# Refining a minibinder against a Moraxella winged helix-turn-helix protein

The starting design was a 92-residue minibinder that laid two helices, several strands and their connecting loops against a winged helix-turn-helix domain-containing protein from Moraxella.

Target sequence: MTQNQQILDYLMAGNTITPLEALERFGCFSLAARVYELKNTHGKPIQSKLIELPNGKRCAQYWLDRDYIAITSLKDQMGVNGVKSV

Starting binder: QSRAELIERFKELGRQADPDVARFAERPAEDDDEENPYYFYDSNDNPIMGLRESGNDFTLKFAADPNGEFPDAAVTLSPEELARVIDRALAR

In silico complex, binder last:
């Protein structure tokens, strides 16, 4: 499984992710590059903000829009239930 | 675990874990004794991750996004915390 897919699955589960978490969980050294690809190549509506860490430094935090997750999960369930458009 | 050993483990983590890592470089700090710029680069020679010593701790530097929407992010870790990050990344 690619790092792009691992990160996408993690976000689809409703999680947020930071660069340190991506390193720890997936061995990902550039979360920014993975997010860029997911946004611009794969059309995923990843949102982001800067968060402040306890040491006063800042890092990015990323997540998928909650409405997107809900709608996408619903479409997947409908597709799994096998009604193809005629 | 010694500081030198942790740095070597982190270098090996980059080589094994991230397919985007194409090159590692080590440069001495010019006029800053605390700066130990260990950098990983992608195949286009863009820096993607840095590790340096910060007093008794380490600083991980994560590259900004390609569009420049976010600046570089940095986190400071104790030697024990860095060891745990490496352990968790390898156990994945």
């Amino acid at each position: 499984m690619t790092q792009n897919q691992q990160i996408l699955d993690y976000l689809m589960a409703g999680n947020t992710i930071t660069p340190l978490e991506a390193l720890e969980r997936f061995g990902c050294f550039s979360l920014a590059a993975r997010v860029y690809e997911l946004k611009n190549t794969h059309g995923k509506p990843i949102q982001s903000k800067l968060i402040e860490l306890p040491n006063g430094k800042r890092c990015a935090q990323y997540w998928l829009d909650r409405d997107y997750i809900a709608i996408t999960s619903l479409k997947d369930q409908m597709g799994v239930n096998g009604v193809k458009s005629v | 675990q010694s500081r030198a050993e942790l740095i070597e483990r982190f270098k090996e983590l980059g080589r094994q874990a991230d397919p985007d890592v194409a090159r590692f470089a080590e440069r001495p700090a010019e006029d800053d004794d605390e700066e130990n710029p260990y950098y990983f680069y992608d195949s286009n020679d863009n820096p993607i991750m840095g590790l340096r010593e910060s007093g008794n701790d380490f600083t991980l530097k994560f590259a900004a996004d390609p569009n420049g929407e976010f600046p570089d992010a940095a986190v400071t870790l104790s030697p024990e915390e860095l060891a745990r990050v490496i352990d968790r990344a390898l156990a994945r």

A largely hydrophobic cluster of binder residues, including F10, L13, F40 and M49, surrounded target F29. Binder F62 and V85 met the helix carrying target L20, while binder F70, A73 and V75 lay along the target's strands.

All structures and binding effects here were predicted by a model, and experiments might show something different. Each step modified the parent sequence, meaning the best design up to that point.

## The binder's helices and neighbouring positions

Step 1, V85N+A89K, underperformed badly in silico. Binder V85 had nestled against target L20, L23 and E24, and binder A89 had made a backbone hydrogen bond to that glutamate. The variant could not be placed reliably on the target. Polarity at 85 or bulk at 89 could have been responsible.

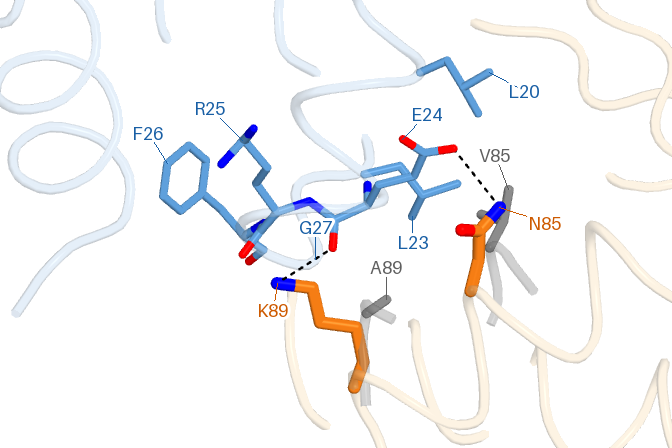
V85N+A89K near target L20, L23 and E24, with old side chains in gray, new ones in orange and target residues in blue. Here and below, any dashes link polar atoms that lie close in one sampled model; the description keeps to bonds found in a majority of the models.

In step 2, the predicted effect of F10W+F62W was negative. Both tryptophans kept the old partners, and binder W10 also reached target L23, but binder V21 lost touch with target F29. The larger rings may have crowded the hydrophobic cluster.

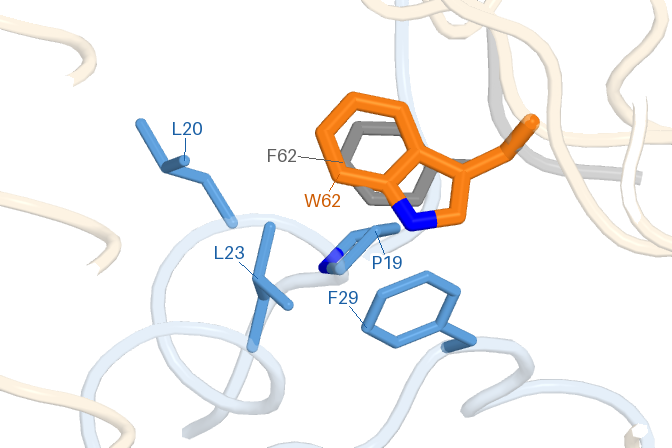
F62W beside target P19, L20, L23 and F29.

A73V, in step 3, left the prediction about level. Either side chain rested against target C59, so the extra hydrophobic bulk found no new partner.

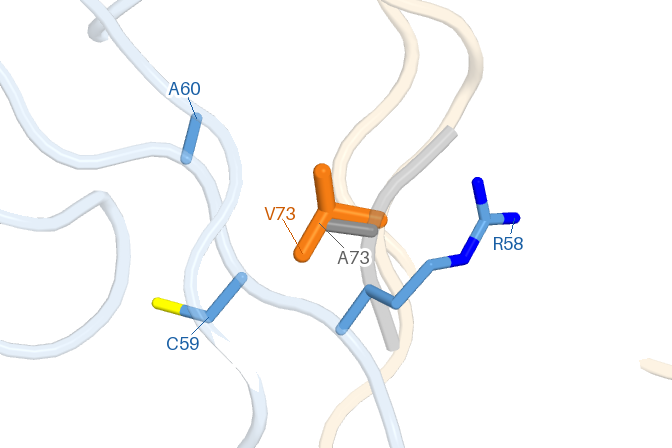
A73V with target R58, C59 and A60.

Step 4 introduced R88H, with a neutral predicted effect. A salt bridge to target E24 became a hydrogen bond, suggesting that a polar partner could serve there without a full positive charge.

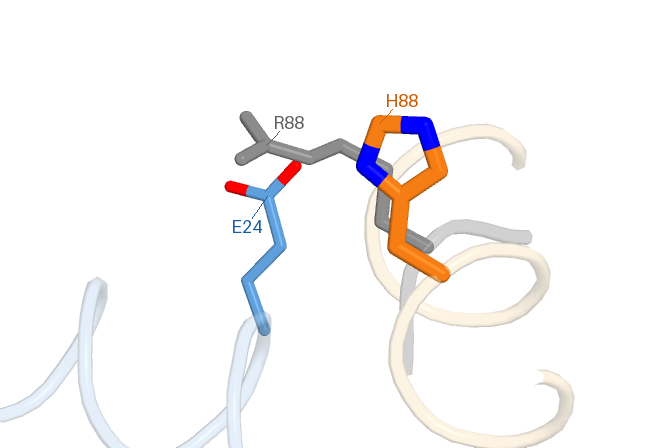
R88H opposite target E24.

For A17T+D20E in step 5, the computed result hardly moved. Binder T17 added a hydrogen bond to the backbone of target G27. Binder E20 kept the salt bridge to target R34 but lay near the like-charged target E37. The starting design remained the parent sequence.

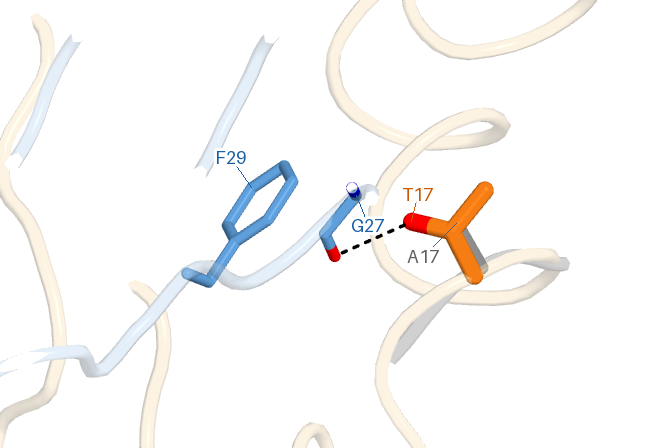
A17T next to target G27 and F29.

## Strand 5 and the binder's loops

Step 6, A74E, outperformed the parent sequence in silico and was carried forward. The alanine had only grazed target L53, K57 and R58, whereas glutamate formed a salt bridge with that lysine. Its reach and negative charge probably suited this basic stretch of the target.

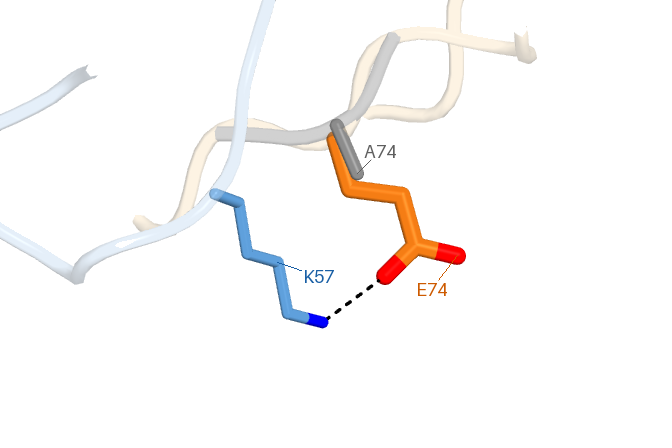
A74E and target K57.

A63V+D65P made little predicted difference in step 7 and was not kept. Binder V63 had no lasting target contact, while binder P65 settled against target A32, which both old residues had only brushed. That small nonpolar contact apparently counted for little.

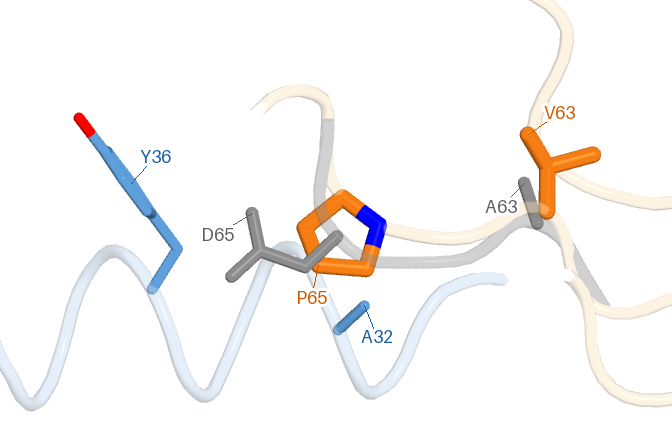
A63V+D65P near target A32 and Y36.

In step 8, F10I+D20N had a positive predicted effect, and both changes joined the parent sequence. Binder I10 still touched target F29. Binder N20 gave up the salt bridge to target R34, but also removed a negative charge near target E37. Relief of that repulsion would fit step 5, where glutamate retained the charge, although the smaller residue at 10 could equally have helped.

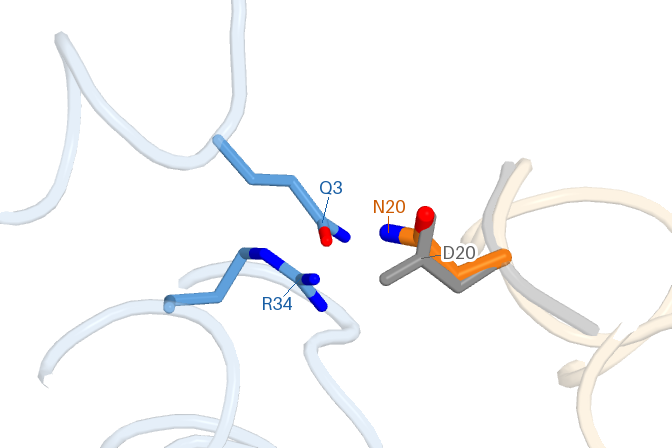
D20N with target Q3 and R34.

## Around the target's L20 helix and F29 loop

Step 9 combined M49I+R92W, and the predicted effect was strongly negative. Binder I49 kept the contact with target F29. Binder W92 spread over target Q6, R25 and F26 but lost arginine's hydrogen bond to the F26 backbone. That loss, the bulky ring or the branching at 49 might have mattered, but the pair did not separate them.

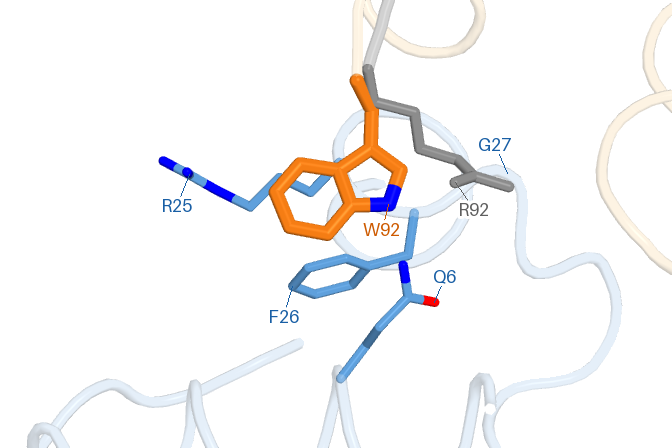
R92W among target Q6, R25, F26 and G27.

With V85I, step 10 roughly matched the parent sequence in silico and was not adopted. Isoleucine touched target L20, L23 and E24 just as valine had, so the site seemed to accept a slightly larger aliphatic group.

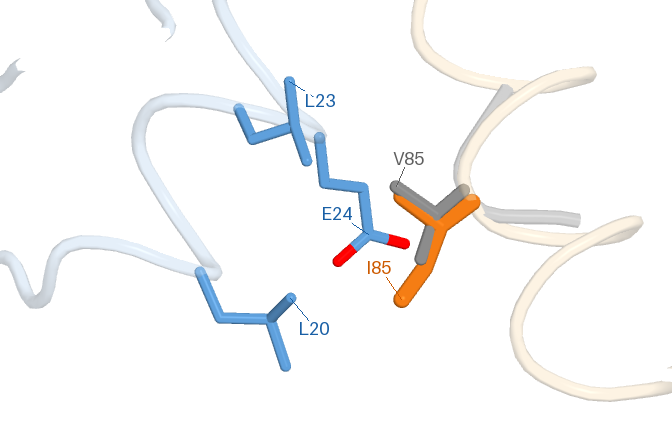
V85I against target L20, L23 and E24.

F62S, in step 11, underperformed by a wide margin in silico. The ring had covered target P19, L20 and L23, while serine reached only the proline. Binder M49 picked up a contact with target L23, apparently too little to compensate. This single change argued for keeping that hydrophobic patch covered.

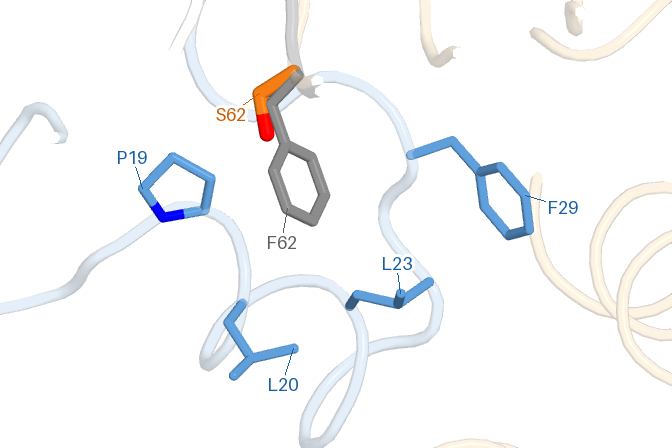
F62S facing target P19, L20, L23 and F29.

Step 12, F70Q+R88Y, had a negative predicted effect. Binder F70 had spanned target S48, K49, L50 and A60. Glutamine hydrogen-bonded to the serine and touched the alanine but let go of the others. Binder Y88 stayed against target E24 without a salt bridge, and binder V85 and A89 each lost some packing. Since histidine had been tolerated at 88, lost aromatic coverage or tyrosine's bulk seemed likelier causes than lost charge.

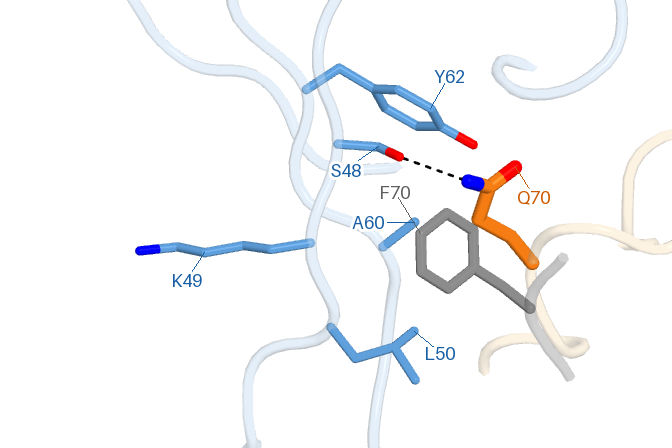
F70Q with target S48, K49, L50, A60 and Y62.

In step 13, D18L underperformed in silico. The aspartate had touched target F29 and hydrogen-bonded to its backbone, while leucine made no stable target contact. Other binder residues gained contacts, but these apparently could not replace a well-placed hydrogen bond acceptor.

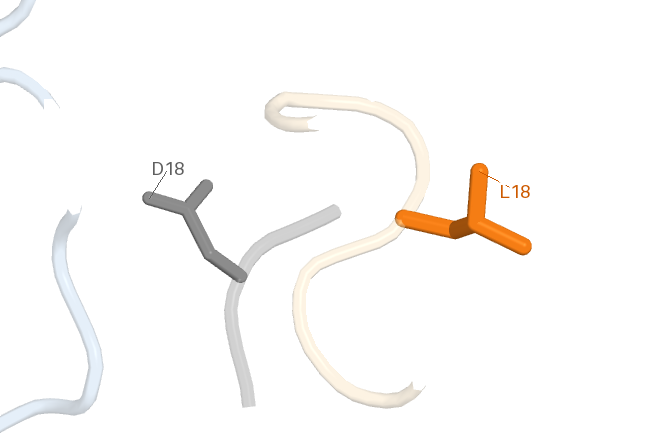
D18L with the old binder overlaid on the new pose and no target residue near enough to draw.

The predicted effect of L77F in step 14 was negative. Both residues contacted target L20, but binder I10 came away from target F29. The larger ring may have shifted how the binder sat.

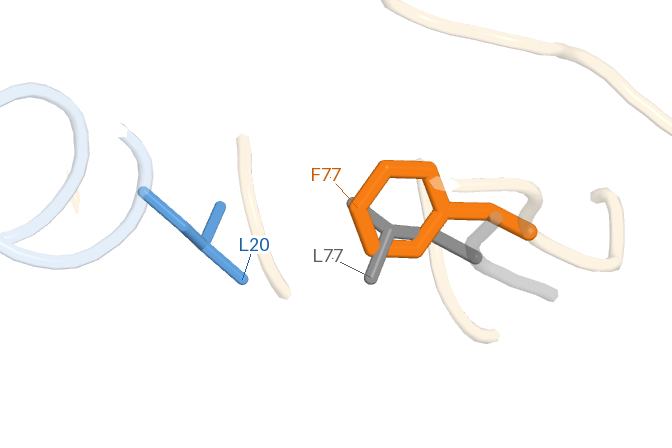
L77F beside target L20.

## The binder's sheet and C-terminus

Step 15, I48Q+A73S, outperformed in silico and became the parent sequence. Binder Q48 touched target S30 as isoleucine had. Binder S73 stayed against target C59 and added a hydrogen bond to the backbone of target A60. Nearby, binder E74 gained a backbone-to-backbone hydrogen bond with target R58, and binder V75 reached target L20. Closer strand pairing through a hydroxyl, which valine lacked in step 3, was a plausible reason, though neither change was tested alone.

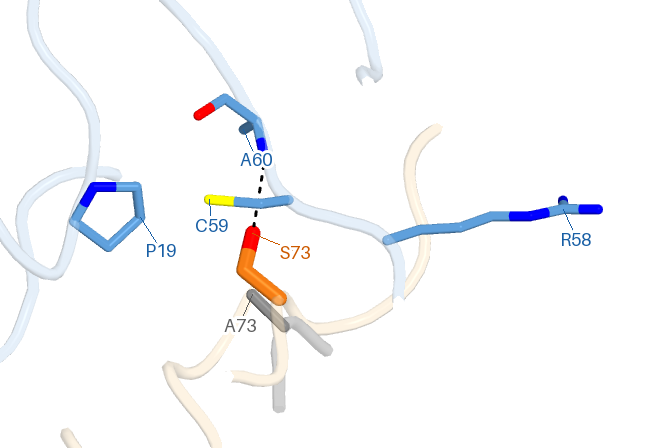
A73S with target P19, R58, C59 and A60.

Q48Y+E74W gave a negative predicted effect in step 16. Binder Y48 added contacts with target F29 and A33 and a hydrogen bond to target R34. Binder W74 kept the backbone pairing but lost the salt bridge to target K57. That loss may have outweighed the new contacts, consistent with step 6, or tyrosine may itself have fitted poorly.

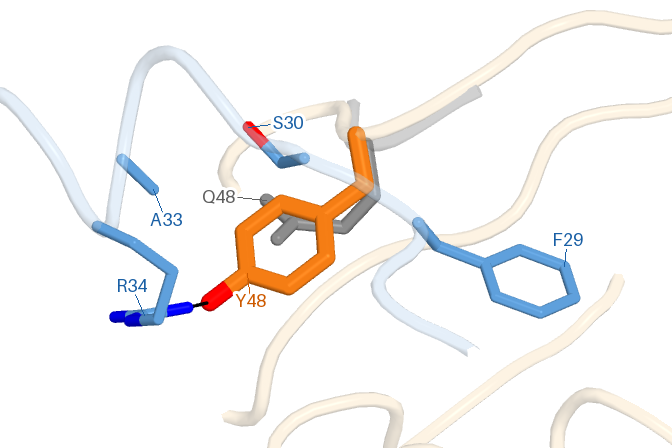
Q48Y near target F29, S30, A33 and R34.

Step 17, R92Q, was about even in silico and was not retained. Glutamine leaned on target R25 and abandoned target F26, including the backbone hydrogen bond. Losing that bond alone therefore seemed an unlikely explanation for step 9.

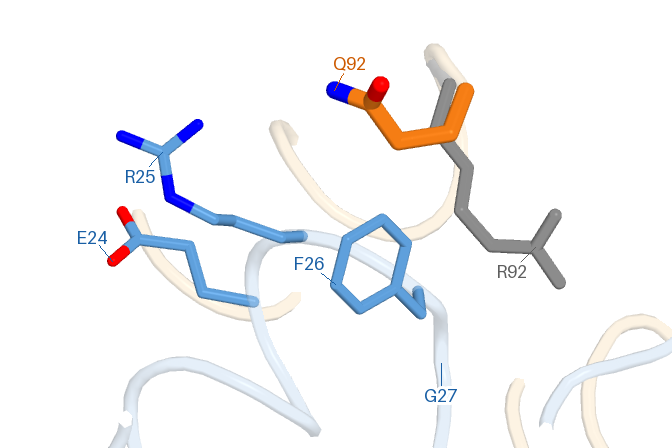
R92Q with target E24, R25, F26 and G27.

In step 18, R15A+R92Q had no appreciable predicted effect, leaving the parent sequence in place. Binder Q92 again met target R25, and neither residue at binder position 15 engaged the target consistently.

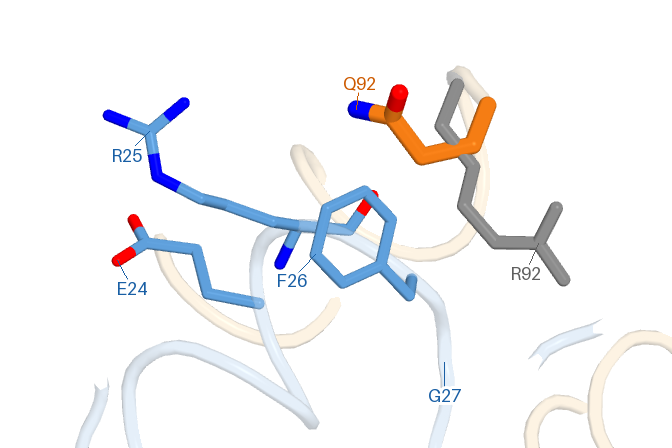
R92Q alongside the target stretch from E24 to G27.

Q48W+R92M, in step 19, underperformed heavily in silico. Binder W48 reached beyond target S30 to F29 and A33, while binder M92 touched target F26 and G27 without the hydrogen bond. These contacts did not explain so large a drop. With step 16, the result cast suspicion on large rings at 48, although both were tested alongside another change.

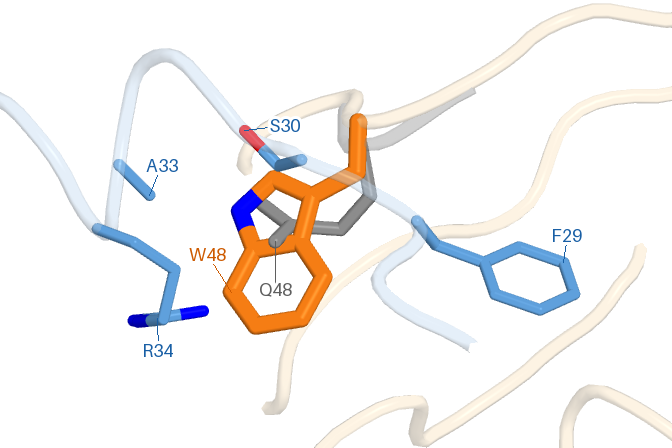
Q48W beside target F29, S30, A33 and R34.

## The interface as a whole

The best design came from step 15 and carried F10I+D20N+I48Q+A73S+A74E. It far outperformed the starting design in silico, with a confidently predicted interface.

Final binder: QSRAELIERIKELGRQADPNVARFAERPAEDDDEENPYYFYDSNDNPQMGLRESGNDFTLKFAADPNGEFPDSEVTLSPEELARVIDRALAR

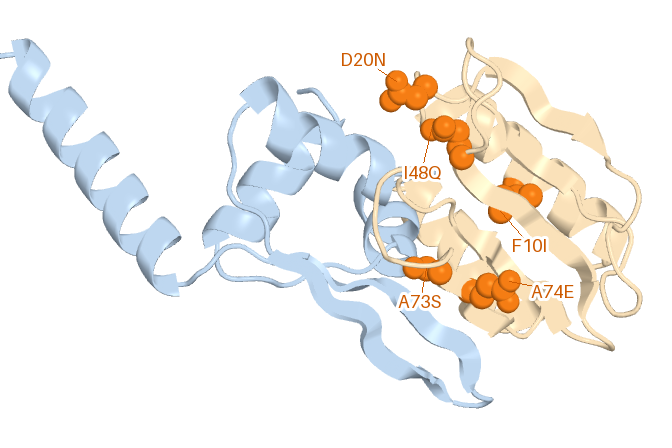
The whole final complex, with the target in pale blue, the binder in pale orange and side chains that differ from the start as orange spheres.

The predictions favored fitted hydrophobic coverage of two target sites: binder I10, L13, V21, F40 and M49 around target F29, and binder F62, L77 and a valine or isoleucine at 85 around target L20. Binder F70 extended that coverage onto the target's strands.

Among polar binder residues, they favored aspartate at 18 for the backbone of target F29 and glutamate at 74 for target K57. Paired changes also supported uncharged amides at 20 and 48 and a small hydroxyl at 73. Binder position 88 tolerated histidine, and 92 tolerated glutamine.

The predictions disfavored shrinking binder F62 to serine, replacing binder D18 with leucine and putting phenylalanine at 77. On the weaker evidence of paired changes, they also argued against asparagine at 85 with lysine at 89, and against large rings at 48. Every variant that introduced a larger aromatic residue underperformed in silico, even when it touched more of the target.